The target is an XRE family transcriptional regulator from Chitinophagaceae: MNKEKRQKLIKQMIDKGDITLFKEIFDFYDITPVILHLKTNHATLTSHINNPSRLRMGKIISIADYFGVDDFKMITIVYNQIQAERKSKRRK

The starting antibody Fv, numbered sequentially along each chain, is: VH: QVQLLESGGGLVQPGRSLRLSCAASGFTLSDYAMHWVRQPPGKGLEWVSGSNSDGSLTVYADSVKGRFTISRDSAKNSLHLQMNSLRVEDTALYYCAKSKLKDLNPYRILGLFAIWGQGTMVTVSS VL: AIRMTQSPSSLSASVGDRVTITCRASQSIDLFLNWYQQKPGKAPNLLIYAADKLQSGVPSRFSGSGSGTDFTLTISSLQPEDFATYYCQQSDDTPFTFGGGTKVEIK

Predicted complex (target, then binder):
């Protein structure tokens, strides 16, 4: 499957509401093209995927642009993951 | 680690009821869409019902609509299927299935069945 | 409901053979097509999702392709543990529907 079809899949899944957490994107999409787009490295992006509270707004918007997703939707899925992790800690 | 264990199957006469249970371990059931899928002996798979994570949206196959009710018990971390007015054609092995992704969308149920239980057999016969 | 037509219903093959199974949807389901493997007496296991993504732990001899209405599962070199029944399933819209299954038997 080519890169364009994979990007379109991510957009469709976010728009449909199938993907609601930032890390879930990477169950369906390889990290390497995103690393190149953000001009970062594997360790840094992996860290942000696992702890997205460290993502700056500019990076979030750049990822939204890469997938063709509305900025607010991308911000929401980042926020959802932060909140899900906070909720998990409170249950303990 | 992540496991689903179905129970409550058995032999019943047509028109009677059964309640199936699915005990989840290794994850919080209320974070995921959950499903029942059945398989008649020697036949293929048929999706029966699904529930979003908080139970606010439930959907059913036409063949069971009005007779079956999917529900959750968050205290027991379990999924249930109340089956009323059972018919011979409901005879099947009933599987519980967990969606792959967390479900935070109240308006959609993800139908990607990542983890399955081993099933509980329901036989409807005179 | 979206009808899923799977072909063939069964096939016989030898270890090392290339096996191809097809699945056709009655309307476009984009990339929302999943494949499951079921061994006798066992629950189904998710094999491929989103048409071509391998589930964790699935050997690379399994591959999926297609979009829209026509999809293919390929096993590049059949192994003894691959003798099973394979189901396609659409996850585009409820009711979620499966193909009729393809039983892969040893020749």
């Amino acid at each position: 499957m080519n890169k364009e079809k994979r990007q379109k899949l991510i957009k469709q899944m976010i728009d449909k509401g199938d993907i609601t957490l930032f890390k879930e994107i990477f169950d369906f999409y390889d990290i390497t093209p995103v690393i190149l787009h953000l001009k970062t490295n594997h360790a840094t992006l992996t860290s942000h995927i696992n702890n997205p509270s460290r993502l700056r707004m500019g990076k979030i918007i750049s990822i939204a642009d890469y997938f063709g997703v509305d900025d607010f939707k991308m911000i929401t899925i980042v926020y959802n993951q932060i909140q899900a992790e906070r909720k998990s800690k409170r249950r303990k | 680690q992540v496991q689903l264990l179905e129970s409550g199957g058995g032999l019943v006469q047509p028109g009677r009821s059964l309640r199936l249970s699915c005990a989840a371990s290794g994850f919080t059931l209320s974070d995921y869409a959950m499903h029942w899928v059945r398989q008649p002996p020697g036949k293929g798979l048929e999706w029966v019902s699904g529930s979003n994570s908080d139970g606010s949206l439930t959907v059913y196959a036409d063949s069971v609509k009005g007779r079956f009710t999917i529900s959750r018990d968050s205290a027991k971390n379990s999924l249930h299927l109340q089956m009323n007015s059972l018919r011979v054609e409901d005879t099947a092995l009933y599987y519980c299935a967990k969606s792959k992704l967390k479900d935070l969308n109240p308006y959609r149920i993800l139908g990607l069945f990542a983890i399955w239980g081993q099933g509980t057999m329901v036989t409807v016969s005179s | 409901a979206i009808r899923m037509t799977q072909s063939p219903s069964s096939l016989s093959a030898s270890v090392g053979d290339r096996v191809t199974i097809t699945c056709r949807a009655s309307q476009s389901i984009d990339l929302f097509l999943n494949w499951y493997q079921q061994k006798p007496g066992k629950a189904p296991n998710l094999l491929i999702y989103a048409a071509d993504k391998l589930q964790s732990g699935v050997p690379s001899r399994f591959s999926g392709s297609g979009s829209g209405t026509d999809f293919t599962l390929t096993i590049s070199s059949l192994q003894p543990e691959d003798f099973a029944t394979y189901y396609c399933q659409q996850s585009d819209d409820t009711p979620f529907t499966f193909g009729g299954g393809t039983k892969v038997e040893i020749k």

Every structure and binding effect here is computed, and none is measured.

We begin with light Asp30Glu, where the aspartate hydrogen-bonds to the target's Gln12. Against the target, the variant is predicted to perform worse than the starting design, which remains the current lead. No reliable binding mode emerges, so the cost of the longer side chain is unexplained.

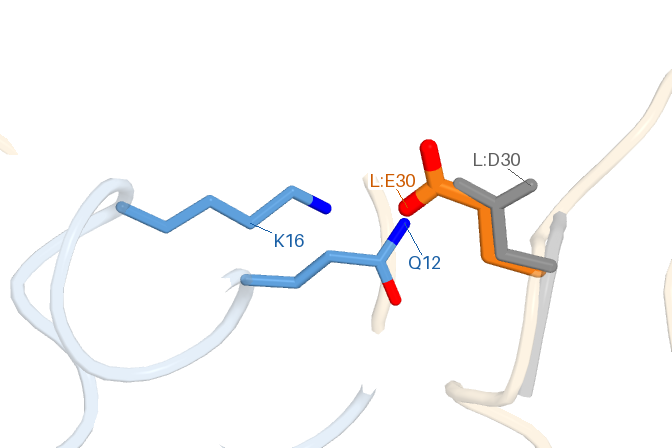
Light Asp30Glu laid onto the earlier pose near Gln12 and Lys16, with the old side chain gray, the new one orange and target residues blue. The close-ups each come from a single predicted structure, whose polar contacts are dashed; the discussion ignores those that don't recur across predictions.

Next is heavy Lys100Arg, in CDR-H3, where the lysine rests against the target's Asp27. Should we adopt it, the target is expected to be held more weakly. The complex becomes uncertain despite the conserved charge, perhaps because arginine's broader tip fits poorly.

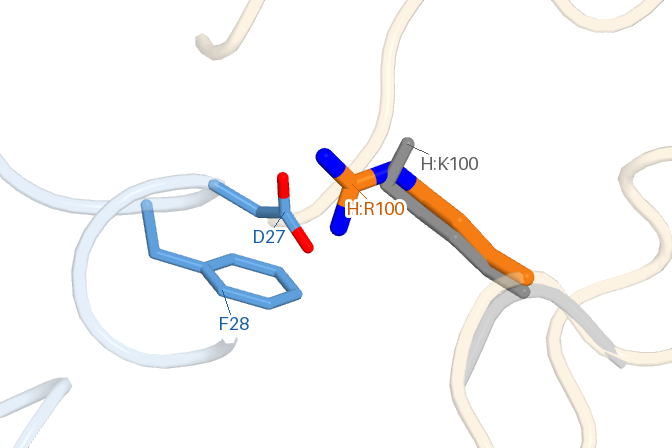
Heavy Lys100Arg, overlaid on the earlier pose, with target Asp27 and Phe28.

Light Leu31Arg replaces a CDR-L1 leucine touching the target's Met1 and Leu9. For this binder, it is predicted to hinder binding severely. We get no dependable placement, but a charge would plausibly be unwelcome between those greasy side chains.

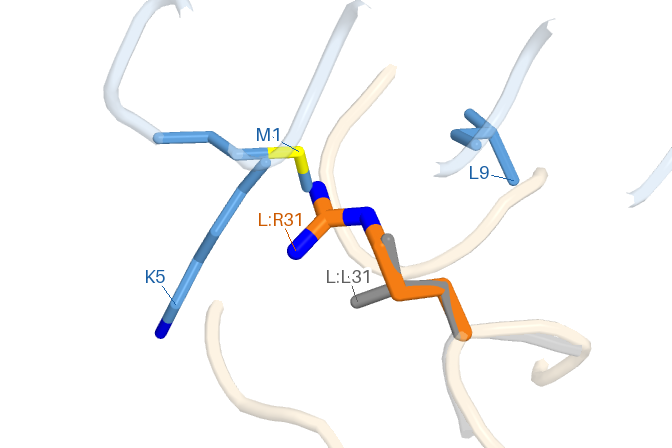
Light Leu31Arg, overlaid on the earlier pose, with target Met1, Lys5 and Leu9.

Heavy Arg108 lies close to the target's like-charged Lys16 and forms a salt bridge with its Asp18. Under Arg108Asp, predicted binding is far worse. The antibody finds no settled position, probably because the bridge gives way to two negative charges facing each other.

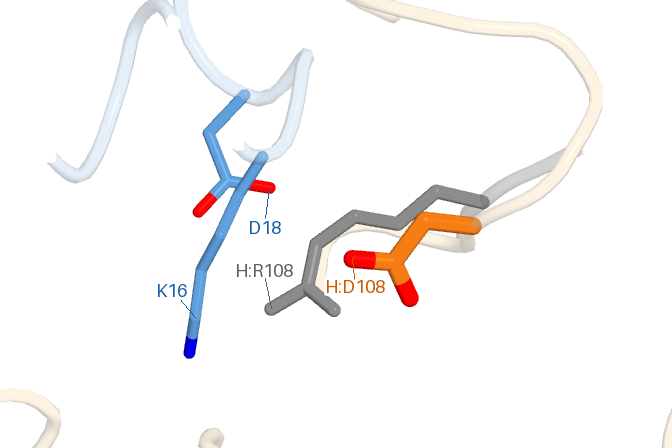
Heavy Arg108Asp, overlaid on the earlier pose, with target Lys16 and Asp18.

We return to the leucine against the target's Met1 and Leu9 with light Leu31Phe. The model suggests that this leaves affinity much lower than before. Again the geometry is uncertain. Since arginine and phenylalanine are both larger than leucine, space may matter as much as hydrophobicity.

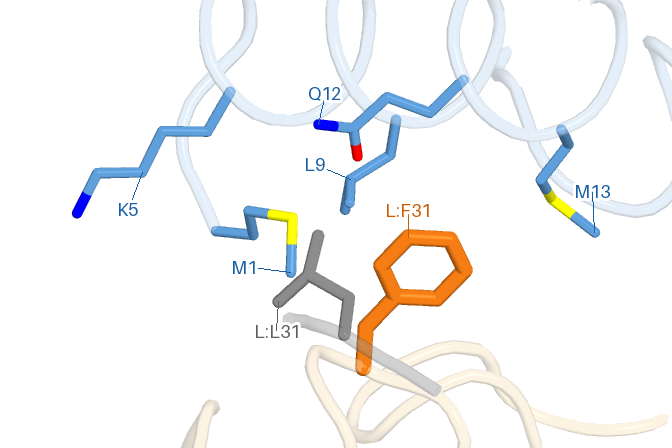
Light Leu31Phe with target Met1, Lys5, Leu9, Gln12 and Met13.

Now take light Lys53Ile, in CDR-L2. The lysine leans on the target's Phe28 and forms a salt bridge with the target's Asp30. Relative to the current lead, the variant is predicted to bind better, and we carry it forward. Isoleucine touches Phe28 and Arg6 of the target, while heavy Leu112 loses Phe28. A nonpolar neighbor for that ring may be worth more than the bridge.

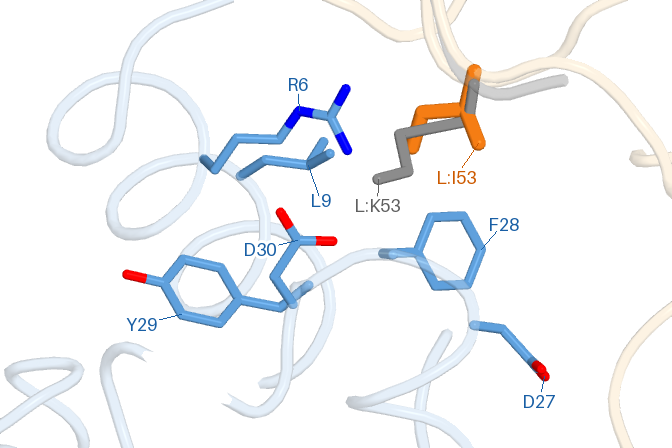
Light Lys53Ile with target Arg6, Phe28 and Asp30.

The next step combines heavy Asp103Asn/light Asp30Glu. The heavy aspartate only grazes the target's Thr20, and the light one hydrogen-bonds to Gln12. Against the target, the pair is predicted to outperform the current lead, so both stay. Glu30 keeps the Gln12 bond, and Asn103 makes no lasting contact. Heavy Leu112 regains Phe28, while heavy Lys102 loses its backbone bond to Thr20. Shedding a charge near the target's Asp18 might help, and Glu30 alone fared worse earlier, but that was before Ile53, so we cannot assign the credit.

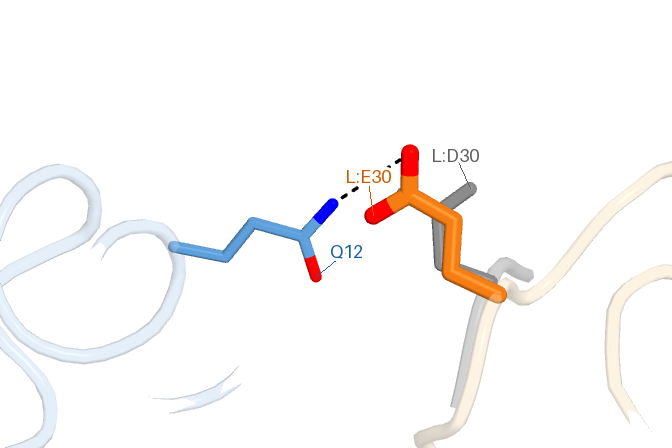
Light Asp30Glu with target Gln12.

Light Ala50Asp changes an alanine that touches the target's Phe28 and bonds through its backbone to Arg6. Should we adopt it, the modelled hold on the target becomes far weaker. Aspartate sits against Leu9 and Phe28 without the Arg6 bond, and heavy Arg108 leaves Gly17. Burying a carboxylate among nonpolar residues is the likely cost.

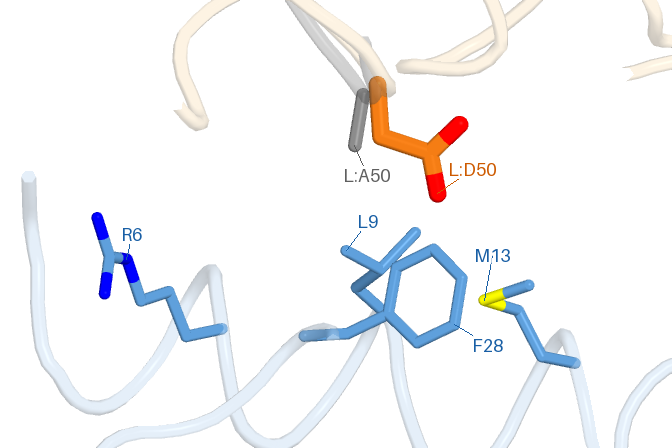
Light Ala50Asp with target Arg6, Leu9, Met13 and Phe28.

In CDR-L3, light Asp92Ser removes a salt bridge to the target's Lys16. For this binder, the replacement is predicted to be roughly binding-neutral, and we keep aspartate. Serine hardly reaches the lysine, so the bridge apparently adds little, perhaps because water competes for both charges.

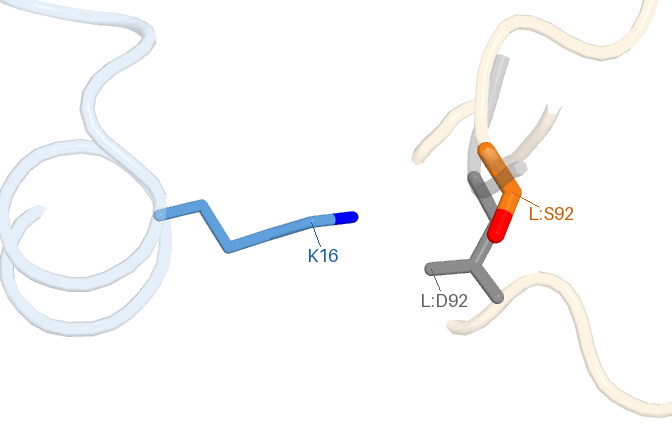
Light Asp92Ser with target Lys16.

Now consider heavy Leu101Phe/light Ile53Leu. Both original residues touch the target's Phe28, with Leu101 also meeting Glu24 and Ile53 meeting Arg6. Under this pair, computed binding is far worse. No trustworthy complex results. The packing around Phe28 may be disturbed, though this step cannot say by which replacement.

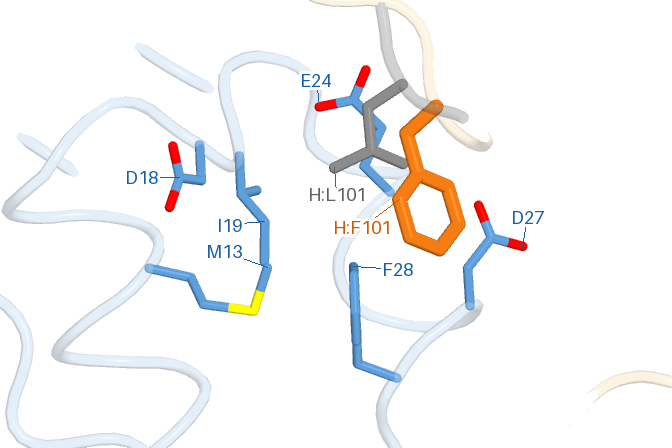
Heavy Leu101Phe with target Ile19, Glu24 and Phe28.

Heavy Leu101Tyr changes only the leucine against the target's Glu24 and Phe28. The model suggests that affinity ends up much lower than before. The binding mode is unresolved, but the ring may simply be too large for the site.

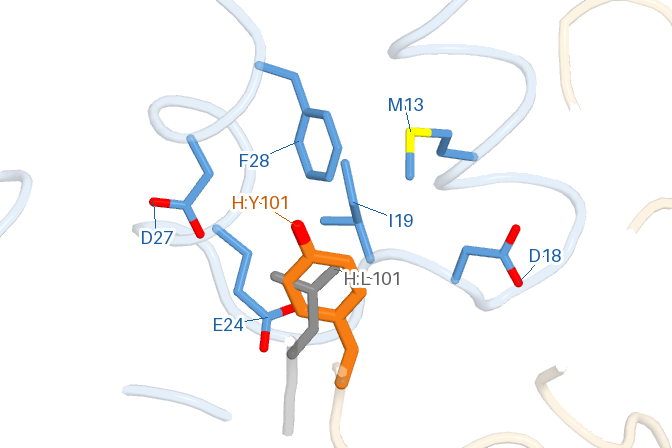
Heavy Leu101Tyr with target Ile19, Glu24 and Phe28.

Next comes heavy Arg108Tyr/Leu110Met. In the current lead, the arginine bridges to the target's Asp18, lies along Lys16 and Gly17, and hydrogen-bonds to the Lys16 backbone. The leucine touches Asp18. Relative to that lead, the pair is expected to bind far worse. The placement is unreliable, and although losing the bridge would fit the Arg108Asp result, methionine could share the blame.

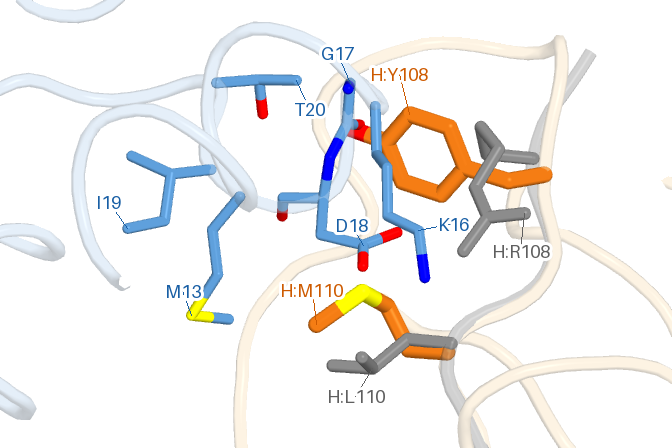
Heavy Arg108Tyr/Leu110Met, overlaid on the earlier pose, with target Lys16, Gly17 and Asp18.

Heavy Leu101Thr puts a smaller, more polar residue where leucine meets the target's Glu24 and Phe28. Against the target, this variant is predicted to perform far worse than the current lead. Threonine still reaches both, but light Ala50 loses Phe28 and heavy Arg108 loses Gly17. With tyrosine also disfavored, the site seems to need leucine's particular size and nonpolar shape.

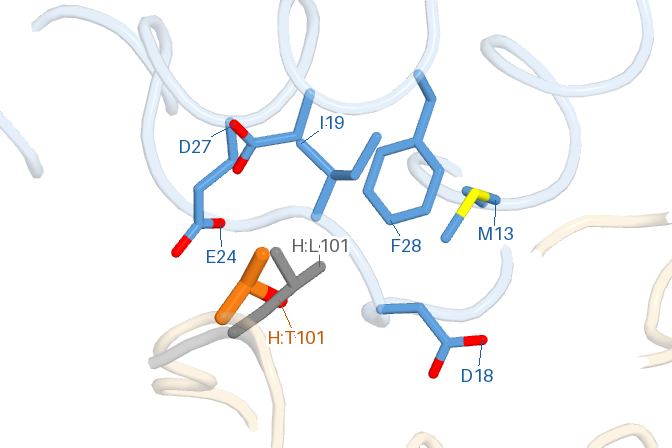
Heavy Leu101Thr with target Ile19, Glu24 and Phe28.

Heavy Asn103Arg replaces a residue with no stable target contact. Should we adopt it, the target is expected to be held much more weakly. Yet the new arginine forms a salt bridge with the target's Asp18 and a hydrogen bond to the Gly17 backbone, while heavy Arg108 loses Gly17. The two arginines may compete for one site, so added contacts need not mean a better interface.

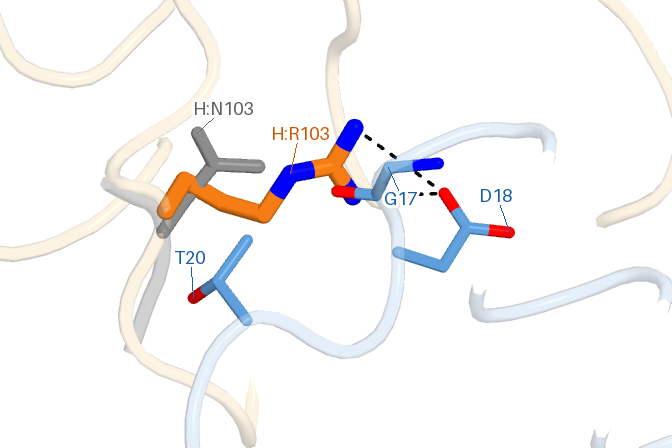
Heavy Asn103Arg with target Gly17, Asp18 and Thr20.

Heavy Arg108Gln/light Asp92Met changes the residues that form salt bridges with the target's Asp18 and Lys16, respectively. For this binder, the pair is predicted to hinder binding. Both bridges go, although glutamine keeps Gly17 and the bond to the Lys16 backbone, and methionine's backbone bonds to Lys16. Heavy Leu104 gains a backbone bond to Thr20, and light Phe32 loses Leu9. Because Ser92 was tolerated, the Asp18 bridge seems the costlier loss, though neither replacement is tested alone.

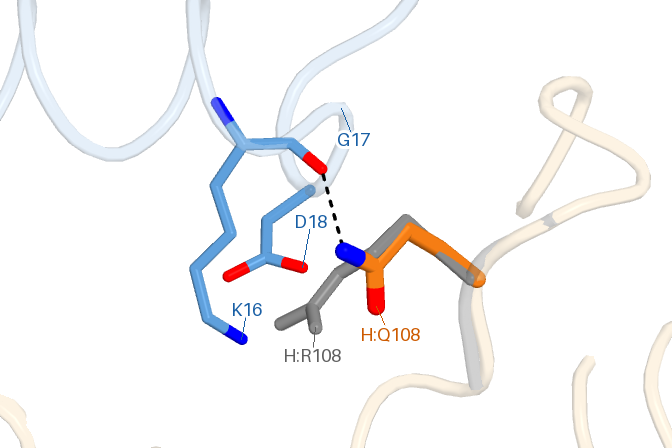
Heavy Arg108Gln with target Lys16, Gly17 and Asp18.

Now we try heavy Leu101Phe by itself, again replacing the contact with the target's Glu24 and Phe28. Under this replacement, predicted binding is far worse. The complex is poorly defined, as with tyrosine, which points to crowding. Phenylalanine could account for the earlier pair's result, leaving light Ile53Leu an open question.

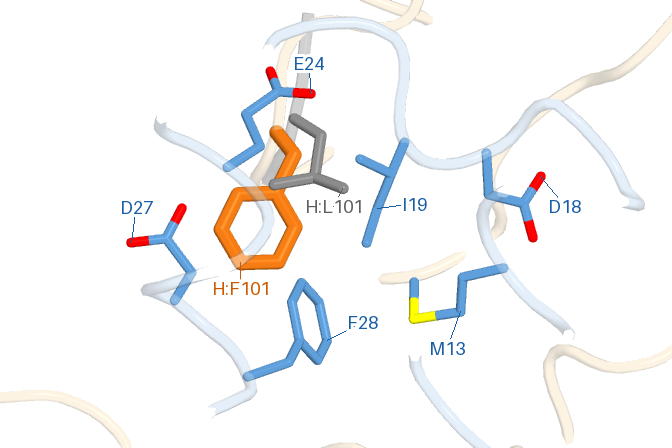
Heavy Leu101Phe, overlaid on the earlier pose, with target Ile19, Glu24 and Phe28.

One position along is heavy Lys102Phe. The lysine lies against the target's Leu21 and bonds through its backbone to Glu24. The model suggests that the replacement leaves affinity higher than before, and it joins the current lead. Phenylalanine keeps both contacts and restores the backbone bond to Thr20. Heavy Leu101 picks up Ile19, while heavy Arg108 loses its bond to the Lys16 backbone. The ring probably covers Leu21 better and may steady the loop.

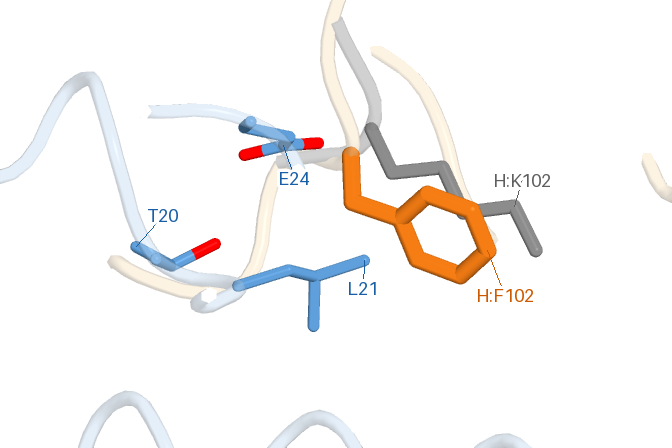
Heavy Lys102Phe with target Thr20, Leu21 and Glu24.

Light Tyr49Ile changes a framework tyrosine that touches the target's Asp27 and Phe28 and hydrogen-bonds to the Asp27 backbone. Relative to the current lead, the variant is predicted to bind worse. Isoleucine keeps only Phe28, which light Ala50 loses, although light Phe32 gains Lys16. Tyrosine's reach and hydroxyl are likely what is missed.

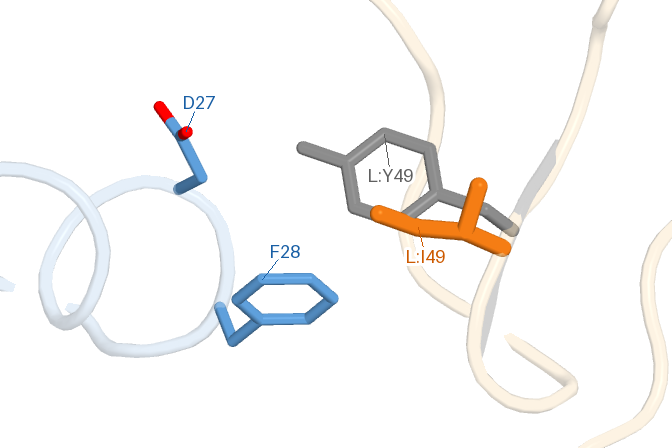
Light Tyr49Ile with target Asp27 and Phe28.

The best design overall therefore carries heavy Lys102Phe/Asp103Asn and light Asp30Glu/Lys53Ile. It is predicted to bind far better than the starting antibody, with a confidently modelled interface.

Its sequence is: VH: QVQLLESGGGLVQPGRSLRLSCAASGFTLSDYAMHWVRQPPGKGLEWVSGSNSDGSLTVYADSVKGRFTISRDSAKNSLHLQMNSLRVEDTALYYCAKSKLFNLNPYRILGLFAIWGQGTMVTVSS VL: AIRMTQSPSSLSASVGDRVTITCRASQSIELFLNWYQQKPGKAPNLLIYAADILQSGVPSRFSGSGSGTDFTLTISSLQPEDFATYYCQQSDDTPFTFGGGTKVEIK

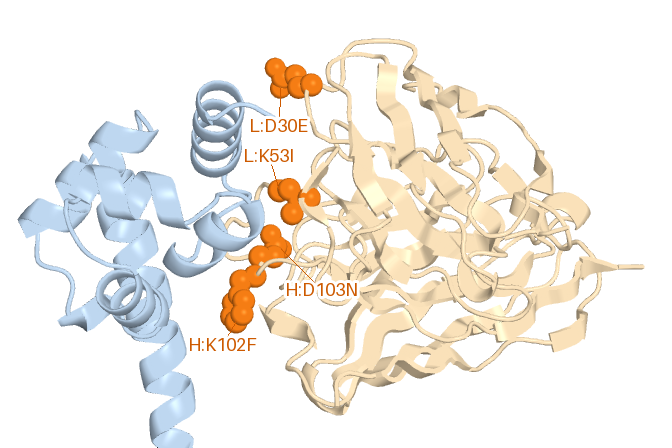
The final complex, with the target pale blue, the binder pale orange and side chains that differ from the start as orange spheres.

So what does this target want? The predictions favor a snug, largely nonpolar surround for its Phe28: leucine at heavy 101, alanine at light 50, isoleucine at light 53, and tyrosine at light 49, which also bonds to the Asp27 backbone. They favor leucine at light 31 against the target's Met1 and Leu9, and phenylalanine at heavy 102 over its Leu21.

Among charged residues, they favor arginine at heavy 108 for the target's Asp18 and lysine at heavy 100 beside Asp27, while the bridge from light 92 to Lys16 looks dispensable. Asparagine at heavy 103 and glutamate at light 30 are supported only as a pair. The predictions argue against larger residues at light 31, rings or threonine at heavy 101, an acid at light 50 or heavy 108, and a second arginine reaching for Asp18.